# Pairing a Minibinder with a YcgL Domain

How do you cover a patch of leucines and aromatic rings while also satisfying the backbone of an exposed β-strand and the charges nearby? That is the problem posed by our target, a YcgL domain-containing protein from Gammaproteobacteria. Every structure and outcome here is a computer prediction, with nothing measured at the bench.

Here is the target: MRVRVSVYKTSSHKNLFLYVSEAEGLSRVPQSLLCRFVDRLLVLNFELKVGNFLAKEDPEVVLRNIHQMGYHLQLPPVTKI

And here is our starting binder, 89 residues long: QLKLKGGTTEFNDNQFIYERNSKEKKLKDGIEAEFFDKKNGKVYSVRLKAERLSKRKIRYIVDFSEPVKPDAGVLEAIADFLKAFVGVQ

The binder's third strand pairs with a target strand, while its helix lies across the hydrophobic patch. Each mutant is made from, and compared with, the best design so far, which I call the incumbent.

## Glu34→Val

Glu34, on the binder's third strand, forms a salt bridge with target Arg4 and a backbone hydrogen bond with Asn45, but sits near the target's like-charged Glu22. When Glu34→Val is applied, binding is predicted to weaken sharply. No reliable bound arrangement emerges. Perhaps the salt bridge is worth more than the repulsion costs.

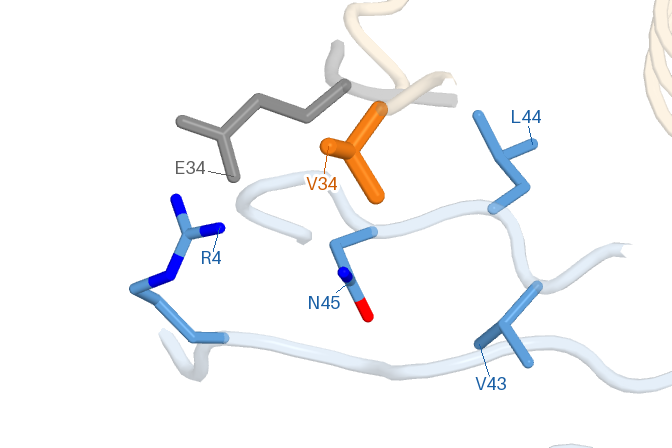
Glu34→Val is overlaid on the earlier pose, with the old side chain gray, the new one orange, and target Arg4, Val43, Leu44 and Asn45 blue. Here and below, any dashes link polar atoms that lie close in one sampled model; a bond that most other predictions lack is treated as absent in the text.

## Ala84→Tyr/Phe85→Met

Let's talk about the helix, where Ala84 touches target Phe17, and Phe85 rests among target Tyr19, Leu44, Phe46 and Leu54. Ala84→Tyr/Phe85→Met leaves predicted binding about the same, so the incumbent stays. The binder shifts, with tyrosine reaching target Phe17 and Gln74, and methionine keeping only Phe46 and Leu54. Gains may be offsetting losses.

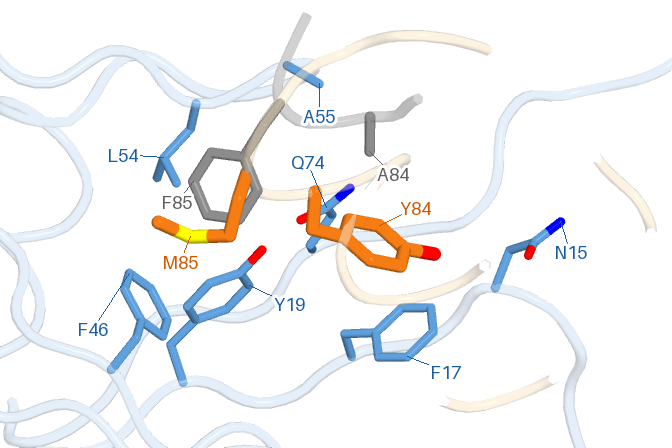
Ala84→Tyr/Phe85→Met appears in the new pose, with target Phe17, Phe46, Leu54 and Gln74.

## Phe36→Met/Phe85→Val

Binder Phe36 pairs its backbone with target Val43, while Phe85 occupies the hydrophobic patch. The modelled interaction of Phe36→Met/Phe85→Val loses strength against the incumbent. The binder cannot be placed with confidence. Losing aromatic surface is a plausible cause, but we cannot separate the changes.

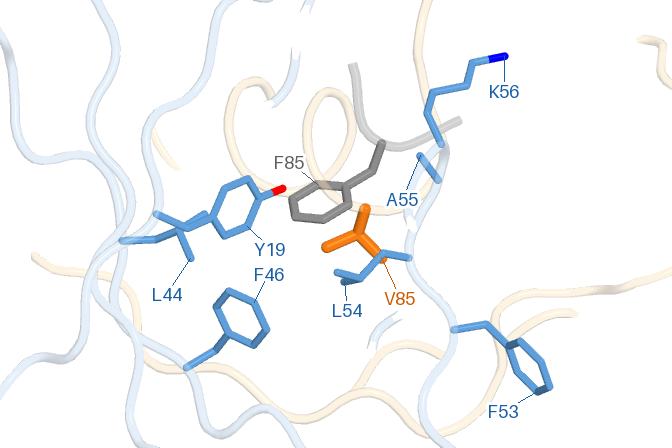
Phe85→Val is shown among target Tyr19, Leu44, Phe46 and Leu54.

## Ala84→Ile

Binder Ala84 offers target Phe17 just a methyl group. Bearing Ala84→Ile, the binder is expected to bind far more strongly, and this mutant becomes the incumbent.

Isoleucine nestles against target Val7, Phe17 and Leu44, and its backbone hydrogen-bonds to Ala55. As the pose adjusts, binder Glu76, Asp80 and Lys83 pick up target Lys9, Val43 and Asn15, respectively. The branched hydrocarbon probably fills space that alanine leaves empty, reseating the helix.

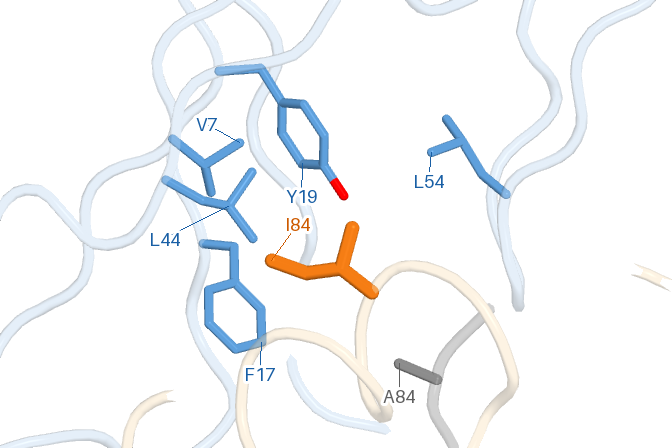
Ala84→Ile appears in the new pose, with target Val7, Phe17 and Leu44.

## Ala33→Leu

On the binder's strand, Ala33 only grazes target Asn45 and Phe46. We compare Ala33→Leu with the incumbent, and its computed binding is much worse. Leucine does lean on target Phe46, so the contacts don't explain the loss. Its bulk may hinder the strands' close approach.

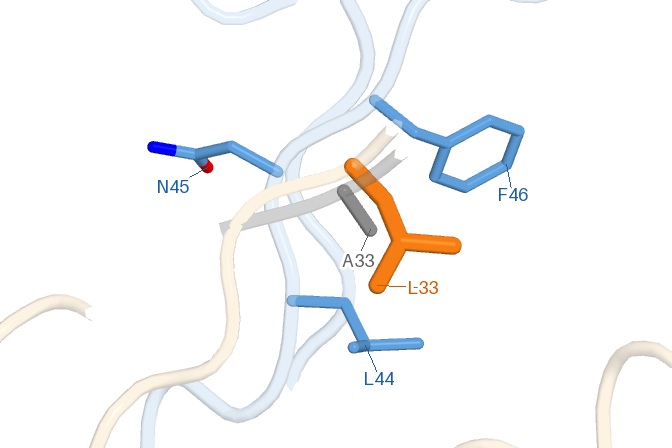
Ala33→Leu sits beside target Leu44, Asn45 and Phe46.

## Glu32→Tyr/Phe85→Asp

Binder Glu32 brushes target Phe46, and Phe85 now covers target Leu44, Phe46 and Leu54. With Glu32→Tyr/Phe85→Asp applied, we expect binding to weaken greatly. Tyrosine makes only glancing contact, aspartate finds no lasting partner, and in the shifted pose binder Ile84 loses target Leu44 and Ala55. I suspect the cost of burying a carboxylate, though neither change is tested alone.

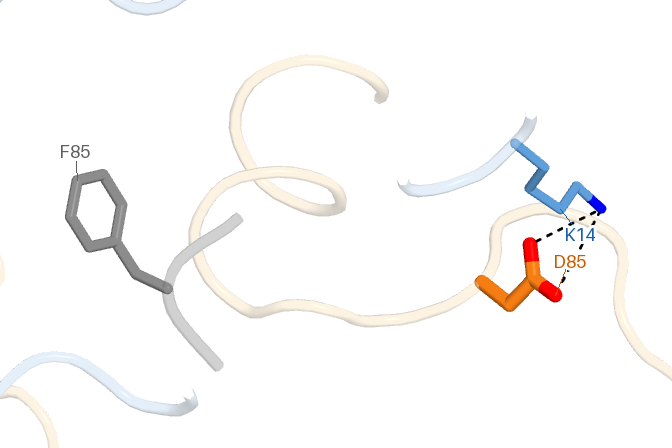
Phe85→Asp is drawn with target Lys14.

## Ile31→Val

Consider Ile31→Val, at a binder strand position that just reaches target Phe53. It makes little difference to predicted binding, and we keep isoleucine. Valine settles against that same ring, suggesting that either branched side chain serves here.

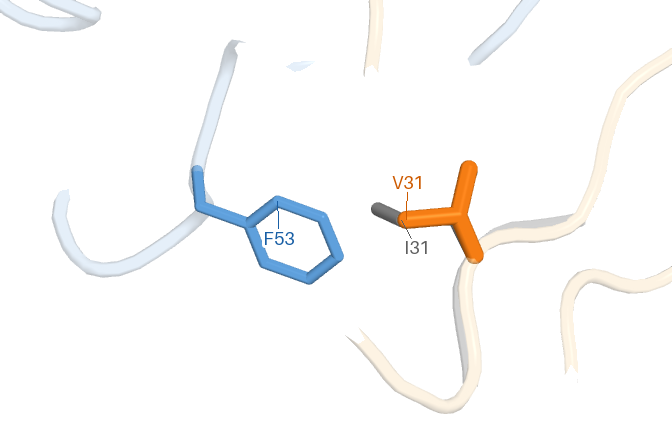
Ile31→Val is shown next to target Phe53.

## Ile84→Met

Binder Ile84 contacts target Val7, Phe17 and Leu44. The predicted interaction of Ile84→Met is weaker than the incumbent's. Methionine keeps those partners and adds target Tyr19, but binder Phe85 loses target Leu44. The longer, flexible chain may cost more to immobilize, or may nudge its neighbor aside.

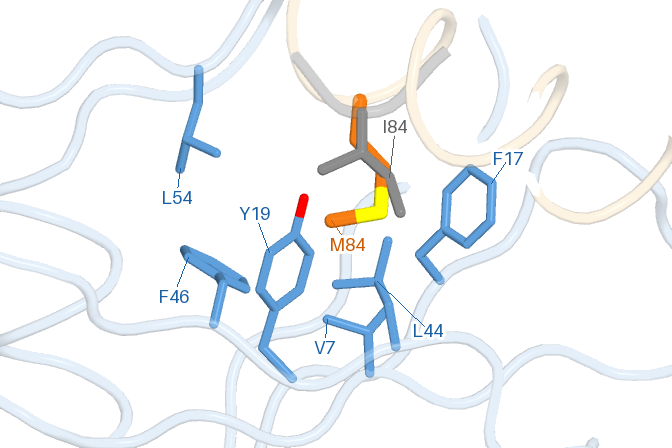
Ile84→Met lies among target Val7, Phe17, Tyr19 and Leu44.

## Lys38→Trp

Lys38, in a binder loop, lies against target Leu41. Carrying Lys38→Trp, the binder is predicted to hold on far less strongly. Tryptophan keeps that contact and hydrogen-bonds to the target's Leu42 backbone, yet binder Asp80 and Phe85 lose target Val43 and Leu54, respectively. Accommodating the large ring may disturb the helix.

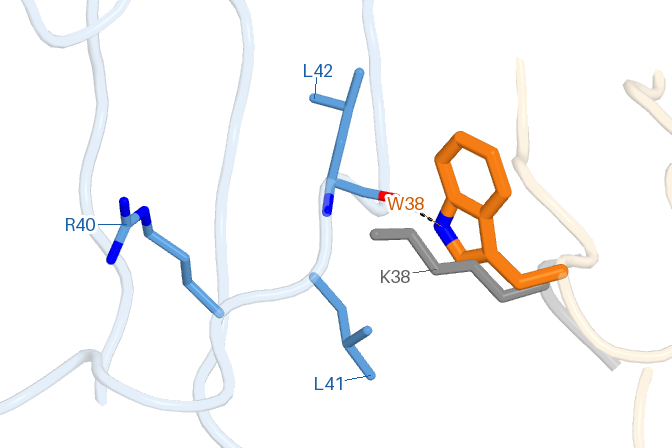
Lys38→Trp appears beside target Arg40, Leu41 and Leu42.

## Lys38→Trp/Phe85→Tyr

Again binder Lys38 starts on target Leu41, and Phe85 on target Leu44, Phe46 and Leu54. Set against the incumbent, Lys38→Trp/Phe85→Tyr is judged far worse in modelled binding. Tryptophan now rests on target Leu42, and tyrosine misses Leu44. Since the tryptophan is costly alone, we learn little about tyrosine.

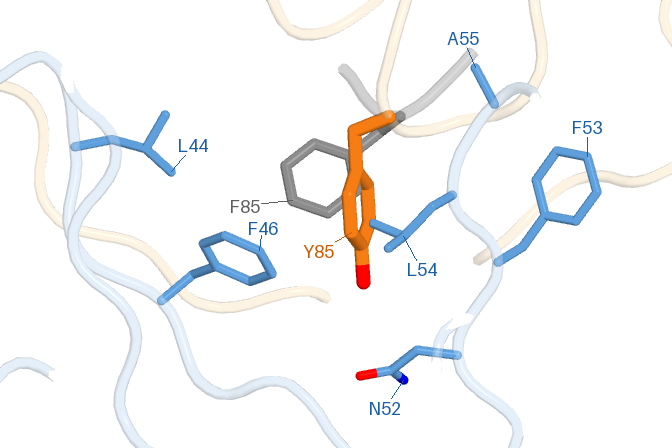
Phe85→Tyr is shown with target Leu44, Phe46 and Leu54.

## Glu76→Arg

Glu76, on the binder's helix, forms a salt bridge with target Lys9. When Glu76→Arg reverses the charge, predicted binding persists essentially unchanged, and the incumbent stays. Arginine scarcely meets the lysine. That bridge seems dispensable, perhaps because binder Asp80 also pairs with it.

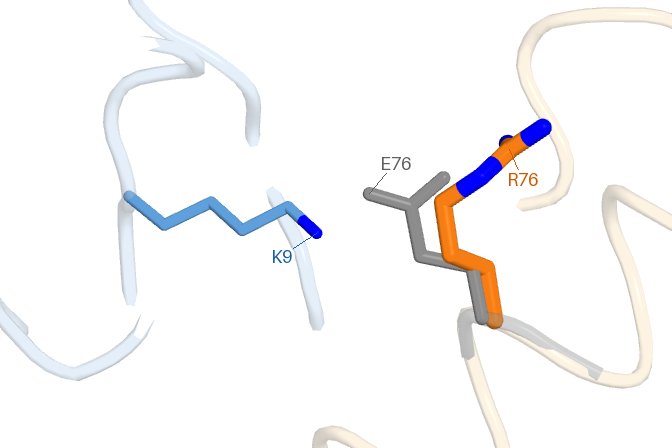
Glu76→Arg is drawn near target Lys9.

## Lys38→Asn

Let's talk about Lys38→Asn, back where the binder's loop touches target Leu41. It helps predicted binding, and we carry it forward. Asparagine retains the contact and adds a hydrogen bond to the target's Leu42 backbone. Tryptophan can bond there too, so the advantage presumably lies in doing it compactly, without costing the helix any contacts.

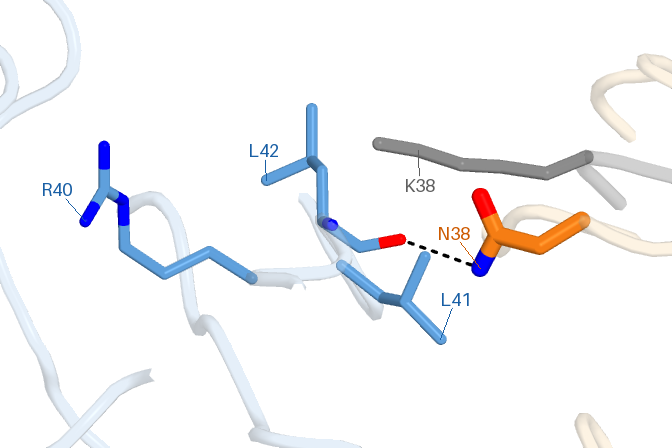
Lys38→Asn sits alongside target Arg40, Leu41 and Leu42.

## Leu27→Tyr/Phe35→Ile

The binder's loop residue Leu27 has no consistent partner, while its strand residue Phe35 leans on target Leu44. The computed interaction of Leu27→Tyr/Phe35→Ile gains strength, and both changes join the incumbent. Tyrosine merely skims target Phe53, isoleucine skims Val43 and Leu44, and binder Ile84 loses target Val7. These contacts don't account for the gain, and neither change can claim it alone.

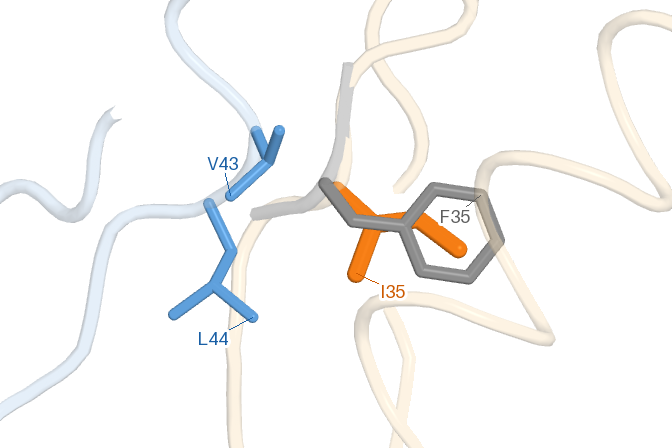
Phe35→Ile is shown with target Val43 and Leu44.

## Glu34→Ile/Ile84→Trp

Binder Glu34 engages target Arg4 and Asn45, and Ile84 sits on target Phe17 and Leu44. Bearing Glu34→Ile/Ile84→Trp, the binder is expected to bind much less strongly. No convincing pose results. This echoes Glu34→Val, although an oversized tryptophan could also contribute.

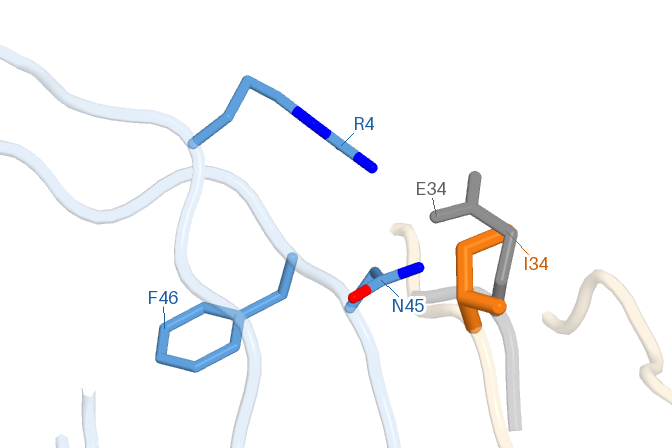
Glu34→Ile is overlaid on the earlier pose, near target Arg4, Asn45 and Phe46.

## Ile84→Thr

Besides touching target Phe17 and Leu44, binder Ile84 bonds through its backbone to target Ala55. Weighed against the incumbent, Ile84→Thr has far worse predicted binding. The pose shifts, and threonine trades those hydrophobic partners for target Gln74 and an added backbone bond to Lys56. Threonine is branched like isoleucine, but probably too small and polar for this patch.

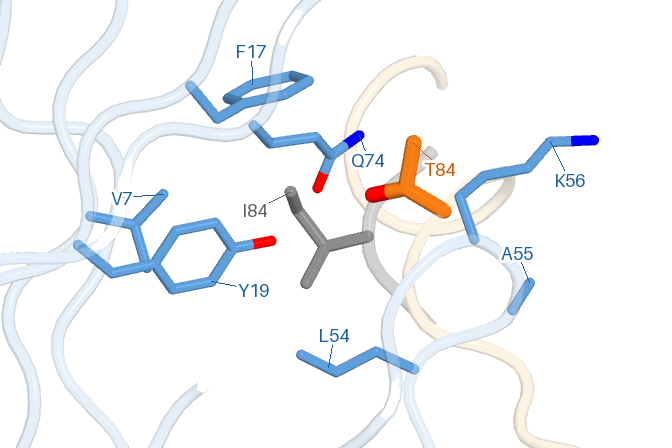
Ile84→Thr appears with target Phe17, Ala55, Lys56 and Gln74.

## Lys26→Glu/Phe85→Pro

The binder's loop residue Lys26 lies on target Phe53, and Phe85 on target Leu44, Phe46 and Leu54. When we apply Lys26→Glu/Phe85→Pro, modelled binding falls steeply. Glutamate disengages, the binder moves, and proline meets target Leu54 through Glu57, plus Gln74. Proline lacks both an aromatic ring and a backbone NH, which may unsettle the helix end, though the glutamate could share the blame.

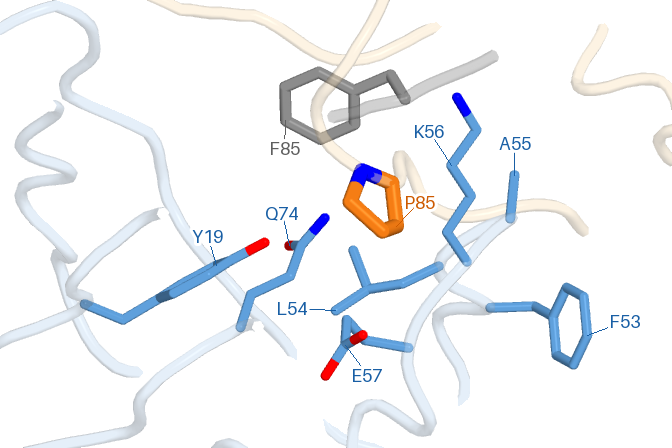
Phe85→Pro is drawn with target Leu54, Ala55, Lys56, Glu57 and Gln74.

## Phe81→Arg/Ile84→Val

Now take Phe81→Arg/Ile84→Val, in the binder's helix, where both original residues touch target Leu44 and the isoleucine also meets Phe17. It hurts predicted binding badly. Valine keeps those partners and adds target Tyr19, whereas arginine hardly reaches Leu44. Charge beside the hydrophobic patch is the likelier culprit, but that remains an inference.

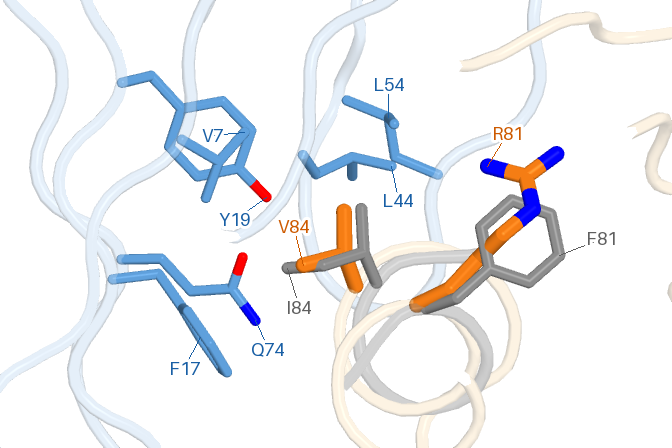
Phe81→Arg/Ile84→Val is shown among target Val7, Phe17, Tyr19 and Leu44.

## What this target wants from a binder

The best design overall carries Leu27→Tyr/Phe35→Ile/Lys38→Asn/Ile84 in place of Ala84, and its predicted binding is far better than the starting design's, with a confidently modelled interface.

Here is its sequence: QLKLKGGTTEFNDNQFIYERNSKEKKYKDGIEAEIFDNKNGKVYSVRLKAERLSKRKIRYIVDFSEPVKPDAGVLEAIADFLKIFVGVQ

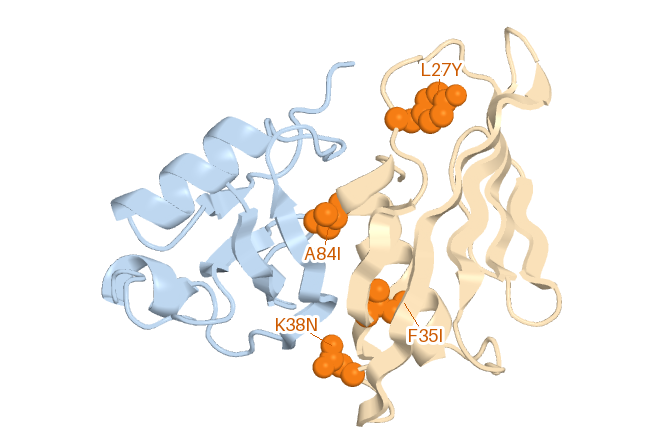
The whole complex shows the target in pale blue and the binder in pale orange, with side chains that differ from the start as orange spheres.

The predictions favor a binder strand that pairs through positions 34 and 36 with target Asn45 and Val43, with glutamate at 34 facing target Arg4 and a small residue at 33. In the adjoining binder loop, they favor a compact hydrogen-bonding side chain at 38. Binder Tyr27 and Ile35 are supported only as a pair.

On the binder's helix, they favor isoleucine at 84 against target Phe17 and Leu44, over alanine, methionine or threonine. Phenylalanines at binder positions 81 and 85 complete the cover of target Leu44, Phe46 and Leu54, although both are varied only alongside other changes. Binder positions 31 and 76 look more forgiving.

For the binder, then, the predictions advise against bulk at 33 or 38, losing the acid at 34, polarity at 84 and, more tentatively, charge at 81 or 85 and proline at 85.